A binder for this DUF3617 family protein, from a Verrucomicrobiota bacterium, faced a chemically mixed surface of helix, loop and strand. Nonpolar side chains, which favor burial, lay among charged and polar groups, which give up water at a cost unless they find a suitable partner. The candidate was a nanobody of 119 residues.

Target sequence: MNLNPGYIWKRGWAVLVLCMLALGSASARAGDFKFEAQLVWATDDEKSPDNKHKPVDEETRKVFENLPLKWKHFFEVKRETSTVSKGGSKKMAMSERCSIEIRHIEGQKFEVTLFGSKDKVCSKQTQTLEKGKSLVVGGNAPNKTAWLVVLKRIE

Starting nanobody sequence: QVQLVESGGGLVQAGGSLRLSCTASGRTISDWSVAWFRQAPGKEREFLATVYGGDGSTYYMDSVKGRFTISRDKGKNTVYLQMDSLKPEDTAVYYCTAADEGEFINIYWGQGTQVTVSS

The predicted pose of the binder on its target:
Amino acid sequence: MNLNPGYIWKRGWAVLVLCMLALGSASARAGDFKFEAQLVWATDDEKSPDNKHKPVDEETRKVFENLPLKWKHFFEVKRETSTVSKGGSKKMAMSERCSIEIRHIEGQKFEVTLFGSKDKVCSKQTQTLEKGKSLVVGGNAPNKTAWLVVLKRIE
Amino acid sequence: QVQLVESGGGLVQAGGSLRLSCTASGRTISDWSVAWFRQAPGKEREFLATVYGGDGSTYYMDSVKGRFTISRDKGKNTVYLQMDSLKPEDTAVYYCTAADEGEFINIYWGQGTQVTVSS
């Protein structure tokens, strides 16, 4: 007799339990998008006045070579990563006076807000950002310099 | 929100001419710096020319100097790339990018327009 009730029960229950567990676990979500934000100081001077400010790496230099910017030299001040959930948002403090917020709109479209001192909105733009693509926002600073944020989608 | 749109691409015979246009929706770009780039299949993106927003000065790469002219029509909120004496090696997707250098700095890119130069 190959029709063992216990065997049928094991198959039936195992399948049901796996389906119920799979359905239950489908509600758990991690962030869907990963971004790297880089705070950059832009100047026409060949040297940074602060030795903690390193020249930008080659990948970042290529980003600026493709842009119609007037500064000749770029120095990395800070680099941070963060994750944005689908439909969610994340705000990163880049300095005491500069923050950037990323909000997912739909698909690969994001709203990016640059905040200055006291959370003054300095820039707000909506862009489609595919994996590996960057955008640049920033503000002018004294002595014909600027602070730029390079925001790259890495996942 | 600002979107840049390129137009005016197409198929042209060697020695021919095309004029590309770069426009923006939602904002005036008449005082912005605008640059043209191109990218052929399998190659890196190549800078071609810039018109700066301040004094309207221009800059050209040697490969296109004398053949390409960048210009601005403030009334139509448009930047042009006039391409003359086209060669098969000019075949590429052409992109404009614009830098808003007013109180804040914002950089925008277009999606590109195809230019094909046949022998």

All structures and outcomes here were computed by a model, and none was measured in a laboratory. Residues are numbered sequentially along each chain, without an antibody numbering scheme. Each round changed the nanobody's working design, the best found up to that point, and was judged against it.

The first round made the change A99R in CDR3. The model could not place the starting design reliably, so A99 had no known partners. Its output indicated impaired binding. The variant was equally hard to place, leaving no contacts to explain the result, and it was dropped.

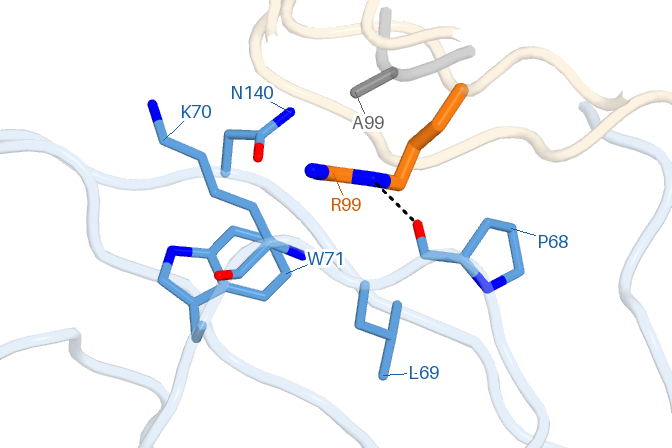
A99R near target residues P68 to W71 and N140, with the old side chain gray, the new one orange and the target's residues blue. Only one of the repeated predictions is pictured each time, with dashes for its possible hydrogen bonds; the discussion ignores those that don't recur across predictions.

The second round combined A98Y and F104I, at CDR3 positions that also lacked defined contacts. The pair left the predicted hold on the target looser. No dependable pose emerged, and the enlarged side chain at 98 could not be judged apart from the lost ring at 104. Neither change was kept.

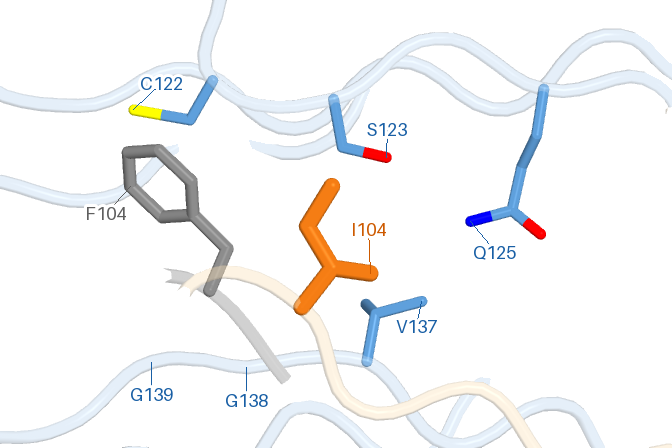
F104I near target residues C122, S123, Q125 and V137 to G139.

Next came S33D, at a CDR1 serine with no established partner. With this change, the modelled hold loosened. The complex remained too uncertain to show what the added negative charge did, and the serine stayed.

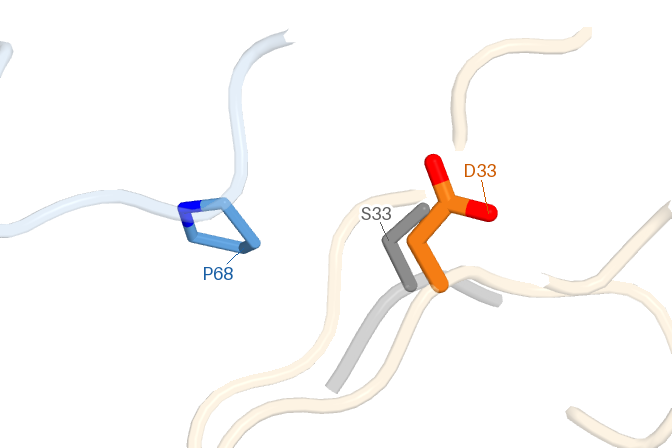
S33D beside target residue P68.

The fourth round introduced E101Q in CDR3, where the glutamate's contacts were likewise unknown. Once it was introduced, the predicted interaction strengthened greatly, and a well-defined pose appeared. The side chain of Q101 hydrogen-bonded to the backbone of the target's P68 and K70 and lay against L69 and K70, while its own backbone also bonded to K70. Glutamine has nearly the shape of glutamate, but its neutral amide can donate hydrogen bonds to backbone carbonyls, which a carboxylate cannot. That difference probably let CDR3 settle against the target loop. E101Q entered the working design.

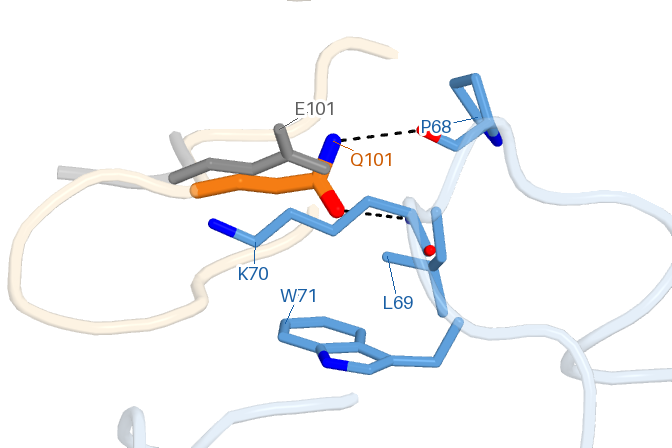
E101Q with target residues P68, L69, K70 and W71.

The fifth round paired S33Y with I107W. S33 rested on the target's P68, while I107, in CDR3, lay against the target's L67, L69 and V136 and made a main-chain hydrogen bond with V136. The variant looked like a far worse binder in the prediction, and the model could no longer place it. Either large ring might have crowded a site that had accommodated a smaller residue. Both were discarded.

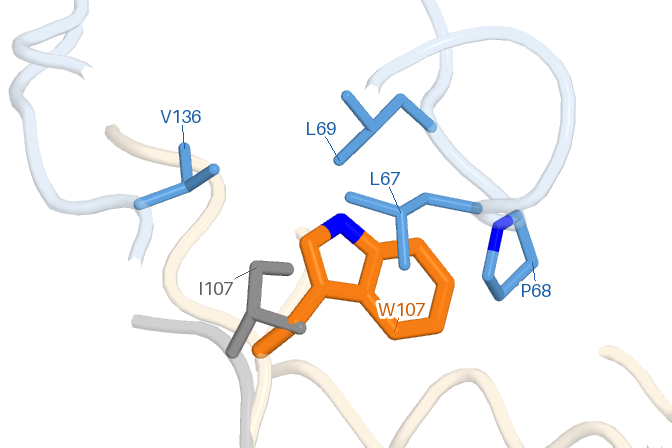
I107W, with the variant laid onto the earlier design's pose, among target residues L67, P68, L69 and V136.

A99Y and G102S followed together. A99 only grazed the target's P68, and the backbone of G102 hydrogen-bonded to the target's N140. Model output showed severely impaired binding, with no reliable pose. Tyrosine may have been too large, or serine may have restricted a backbone that needed glycine's freedom. The round could not distinguish these, and neither change was retained.

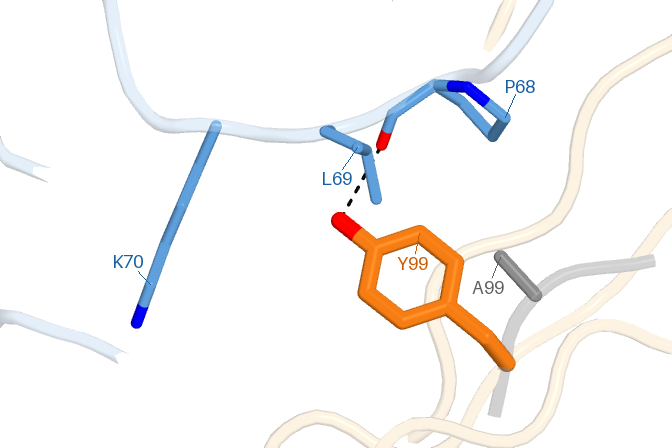
A99Y near target residues P68, L69 and K70.

The seventh round made Y52K in CDR2 and E103R in CDR3. Y52 brushed the target's P68, and E103 bonded through its backbone to the target's N140. Together the changes left the predicted hold much tighter. K52 had no persistent partner, and R103 kept the backbone bond while approaching the like charge of the target's K120, so the local contacts did not explain the gain.

The pose shifted, however. The nanobody's V2 and Q3 gained hydrogen bonds to the target's Q127 and T126, respectively, and its F37 moved from the target's N66 to the nonpolar V63. Its R45 moved away from the target's similarly charged K133, while its N106 lost a bond to the target's S123. This reseating may have supplied the benefit, though neither change could be credited alone. Both were carried forward.

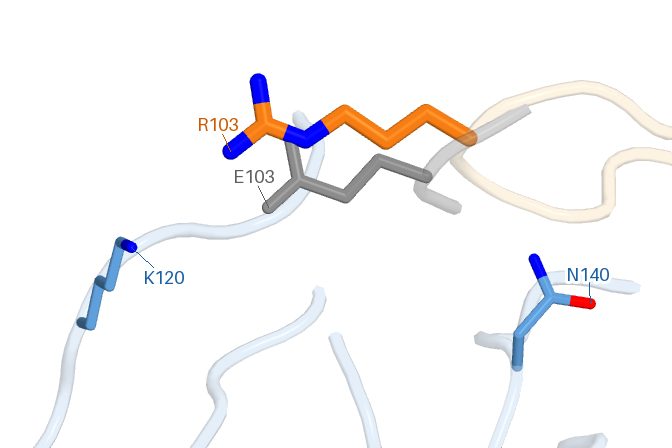
E103R with target residues K120 and N140.

The eighth round combined T50V and A98L. In CDR2, T50 hydrogen-bonded to the backbone of the target's N66 and L67, and A98 lightly touched L67. With these changes, the modelled hold loosened sharply. V50 lay against the target's P68, L98 found no lasting partner, and the contacts recently gained by the nanobody's V2, Q3 and F37 disappeared. Valine resembles threonine in shape but lacks its hydroxyl, so the lost bonds were a plausible cause, as was the bulk of leucine. The pair was dropped.

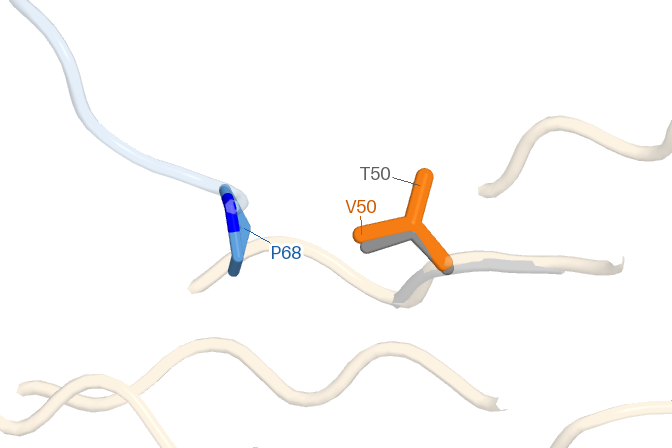
T50V beside target residue P68, with the old binder laid onto the new pose.

A98T was then made alone, replacing the alanine at the edge of the target's L67. Once it was introduced, the predicted interaction weakened greatly. T98 just reached the target's P68. The nanobody's F37 slid from the target's V63 to N66 and L67, and its V2 and Q3 lost their bonds. Every larger residue tried at 98 had accompanied a decline, suggesting that a small side chain helped to seat CDR3 despite touching little itself. Alanine was kept.

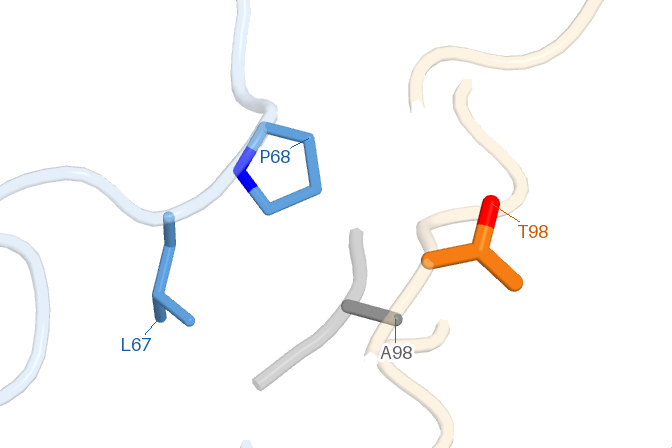
A98T with target residues L67 and P68.

The tenth round, I107G, removed a side chain that nestled among the target's F64, L67, L69 and V136. The variant looked, by prediction, like a far worse binder. G107 preserved the main-chain bond to V136 but none of the nonpolar contacts, and the pose shifted, costing the nanobody's Q3, F37 and F47 their partners. The backbone bond was apparently insufficient without a side chain to fill the hydrophobic patch. Given the earlier tryptophan variant, an intermediate size seemed to suit it, and isoleucine remained.

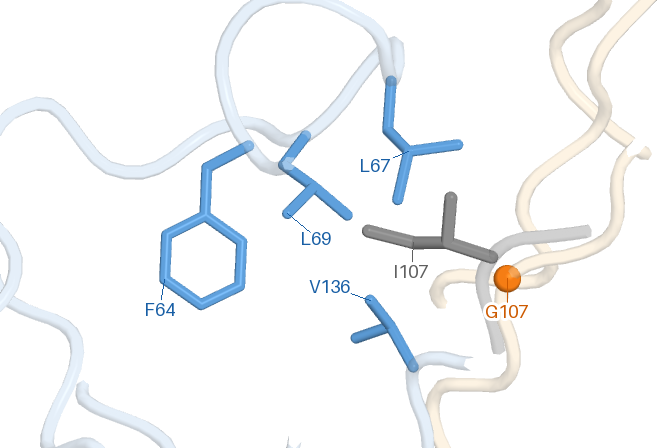
I107G among target residues F64, L67, L69 and V136.

A99G removed a methyl group that now rested against the target's L67. Model output pointed to heavily impaired binding, and the pose became indeterminate. Glycine both gave up that contact and would have made the loop more flexible. Since the arginine and tyrosine variants had also fared worse, the position probably suited a small nonpolar group. The change was rejected.

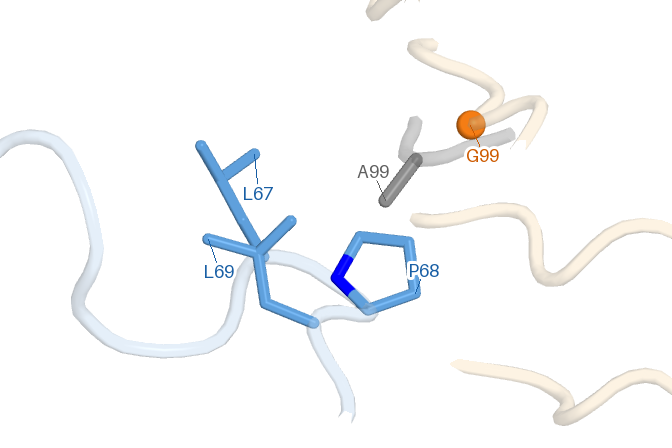
A99G near target residues L67, P68 and L69.

The twelfth round joined A35S in CDR1 with G102F. A35 contacted the target's L67, and G102 made its backbone bond to the target's N140. The pair left the computed hold much looser. S35 lay against the target's P68 and F102 kept the bond, but the pose shifted. The nanobody's V2, Q3 and F37 lost their previous partners, and its R45 returned toward the target's K133. A hydroxyl beside leucine or a stiffer turn at 102 might have been responsible, although neither was tested alone. Both were dropped.

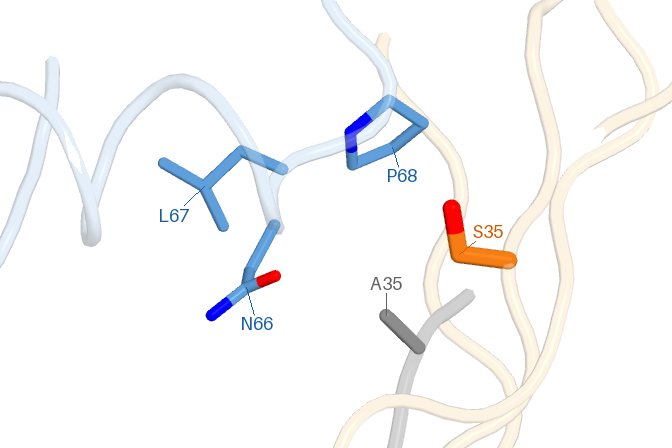
A35S with target residues N66, L67 and P68.

Q101S shortened the glutamine that bonded to the backbone of the target's P68 and K70 and leaned on L69. With this change, the predicted hold loosened drastically, and no trustworthy pose remained. Serine can donate a hydrogen bond, but its hydroxyl probably could not reach the same backbone groups. Glutamine was retained.

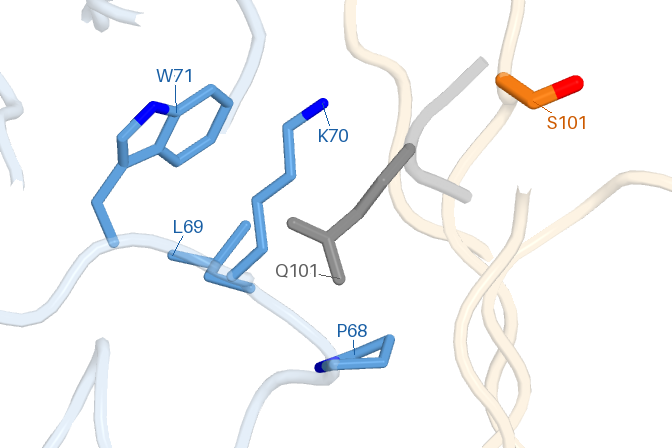
Q101S with target residues P68 to W71.

Q101M exchanged the same loop-binding amide for a nonpolar chain of similar length. Once it was introduced, the modelled interaction weakened greatly, and the nanobody's position was again unresolved. Methionine has the reach but no hydrogen-bond donor in its side chain, which suggested that length alone was not enough. It was not adopted.

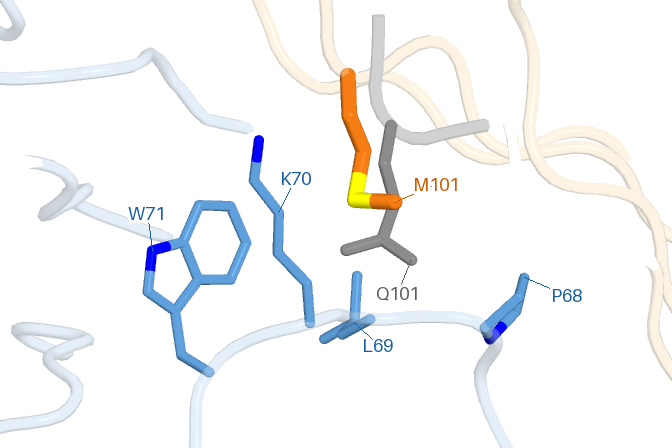
Q101M with target residues P68 to W71.

Q101D put a short acid in place of the glutamine bonded to the target's P68 and K70. The variant looked like a far worse binder to the model, which found no settled pose. Like the original glutamate, aspartate would presumably have presented negative charge to backbone carbonyls, and the nearby lysine of the target did not appear to compensate. The working design stood.

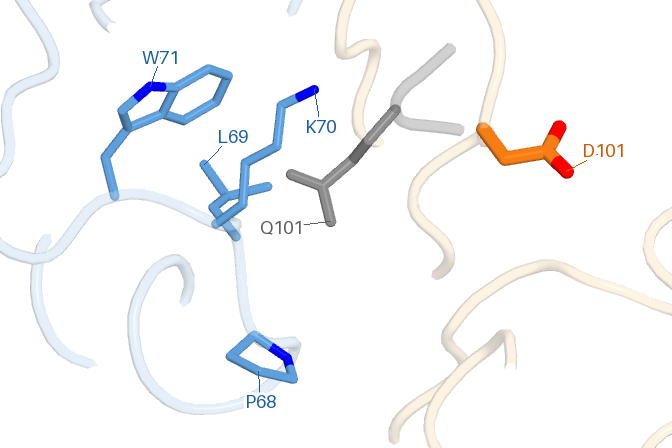
Q101D, with the variant laid onto the earlier design's pose, near target residues P68 to W71.

Q101F replaced that glutamine, with its bonds to the target loop and its contact with L69, by an aromatic ring. Model output indicated greatly impaired binding. F101 lay against the target's L69, K70 and W71 but made no hydrogen bonds, and the shifted pose lost the existing contacts of the nanobody's V2, Q3 and F37. Nonpolar contact seemed a poor substitute for the amide, which alone among the residues tried here combined reach with a hydrogen-bond donor. Q101 stayed.

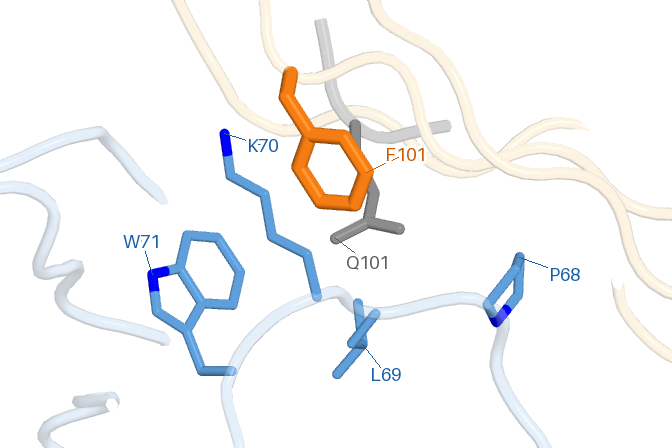
Q101F with target residues P68 to W71.

I105L altered a CDR3 residue that fitted against the target's W71, G138, G139 and L148 and made a main-chain bond with G138. The change left the predicted hold far looser, and the model could not position the variant with confidence. Leucine has the same volume as isoleucine but branches one carbon farther out. It may have fitted the site less well, or less strongly favored the extended backbone that paired with the target strand. Isoleucine was kept.

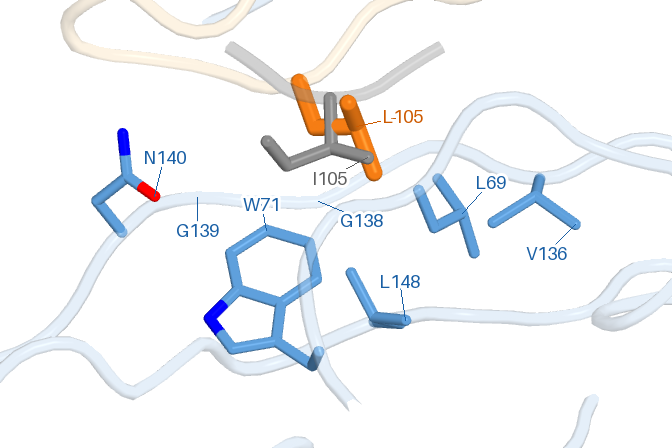
I105L among target residues W71, V136, G138, G139 and L148.

The eighteenth round made N106Y, at a CDR3 asparagine that hydrogen-bonded to the target's Q125. With this change, the modelled hold tightened. Y106 bonded to the target's S123 and lay across S123, Q125 and V137, while the nanobody's Y108 took up a bond to Q125. The nanobody's Q3 lost its bond to the target's T126, and its I105 lost contact with the target's G139. Tyrosine probably suited this partly polar strand surface because it covered more of it while still offering a hydrogen bond. The change was kept.

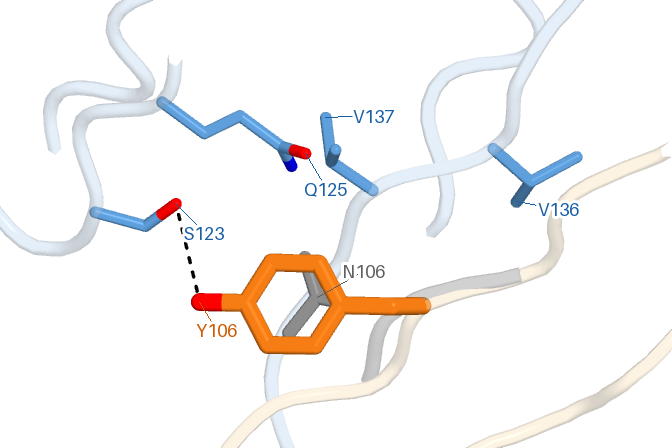
N106Y with target residues S123, Q125, V136 and V137.

The best design overall thus carried Y52K, E101Q, E103R and N106Y. It had a confidently modelled interface and was predicted to bind far better than the starting nanobody.

Final nanobody sequence: QVQLVESGGGLVQAGGSLRLSCTASGRTISDWSVAWFRQAPGKEREFLATVKGGDGSTYYMDSVKGRFTISRDKGKNTVYLQMDSLKPEDTAVYYCTAADQGRFIYIYWGQGTQVTVSS

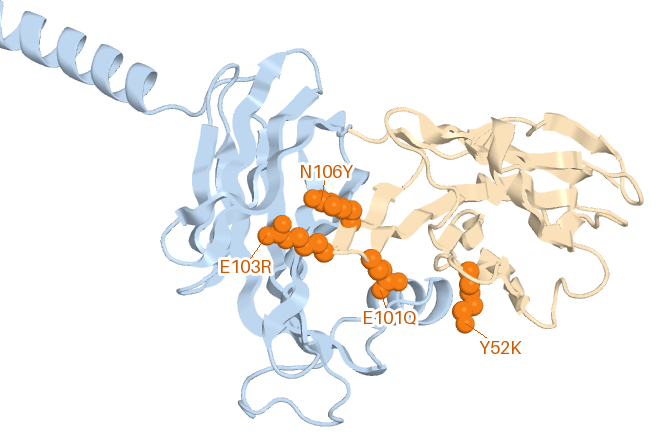
The whole final complex, with the target pale blue, the binder pale orange and the side chains that differ from the start shown as orange spheres.

For this target, the predictions favored an interface carried mainly by CDR3. Nanobody position 101 called for a long, neutral hydrogen-bond donor, glutamine, directed at the backbone of the target's P68 and K70. Isoleucines at 105 and 107 paired through their backbones with the target's G138 and V136, with their side chains against its W71 and L148 and its F64, L67 and L69, respectively. Between them, position 106 favored tyrosine over asparagine. In support, the nanobody's T50 bonded to the target backbone at N66, its F37 and W109 covered the target's V63, and its R45 formed a salt bridge with the target's E59. K52 and R103 were favored as a pair, with their separate contributions unknown.

The predictions argued against acidic, short or purely nonpolar side chains at 101, against emptying position 107, and against even the change to leucine at 105. They also favored leaving the alanines at 98 and 99 alone, since neither accepted a larger residue and 99 did not tolerate glycine either.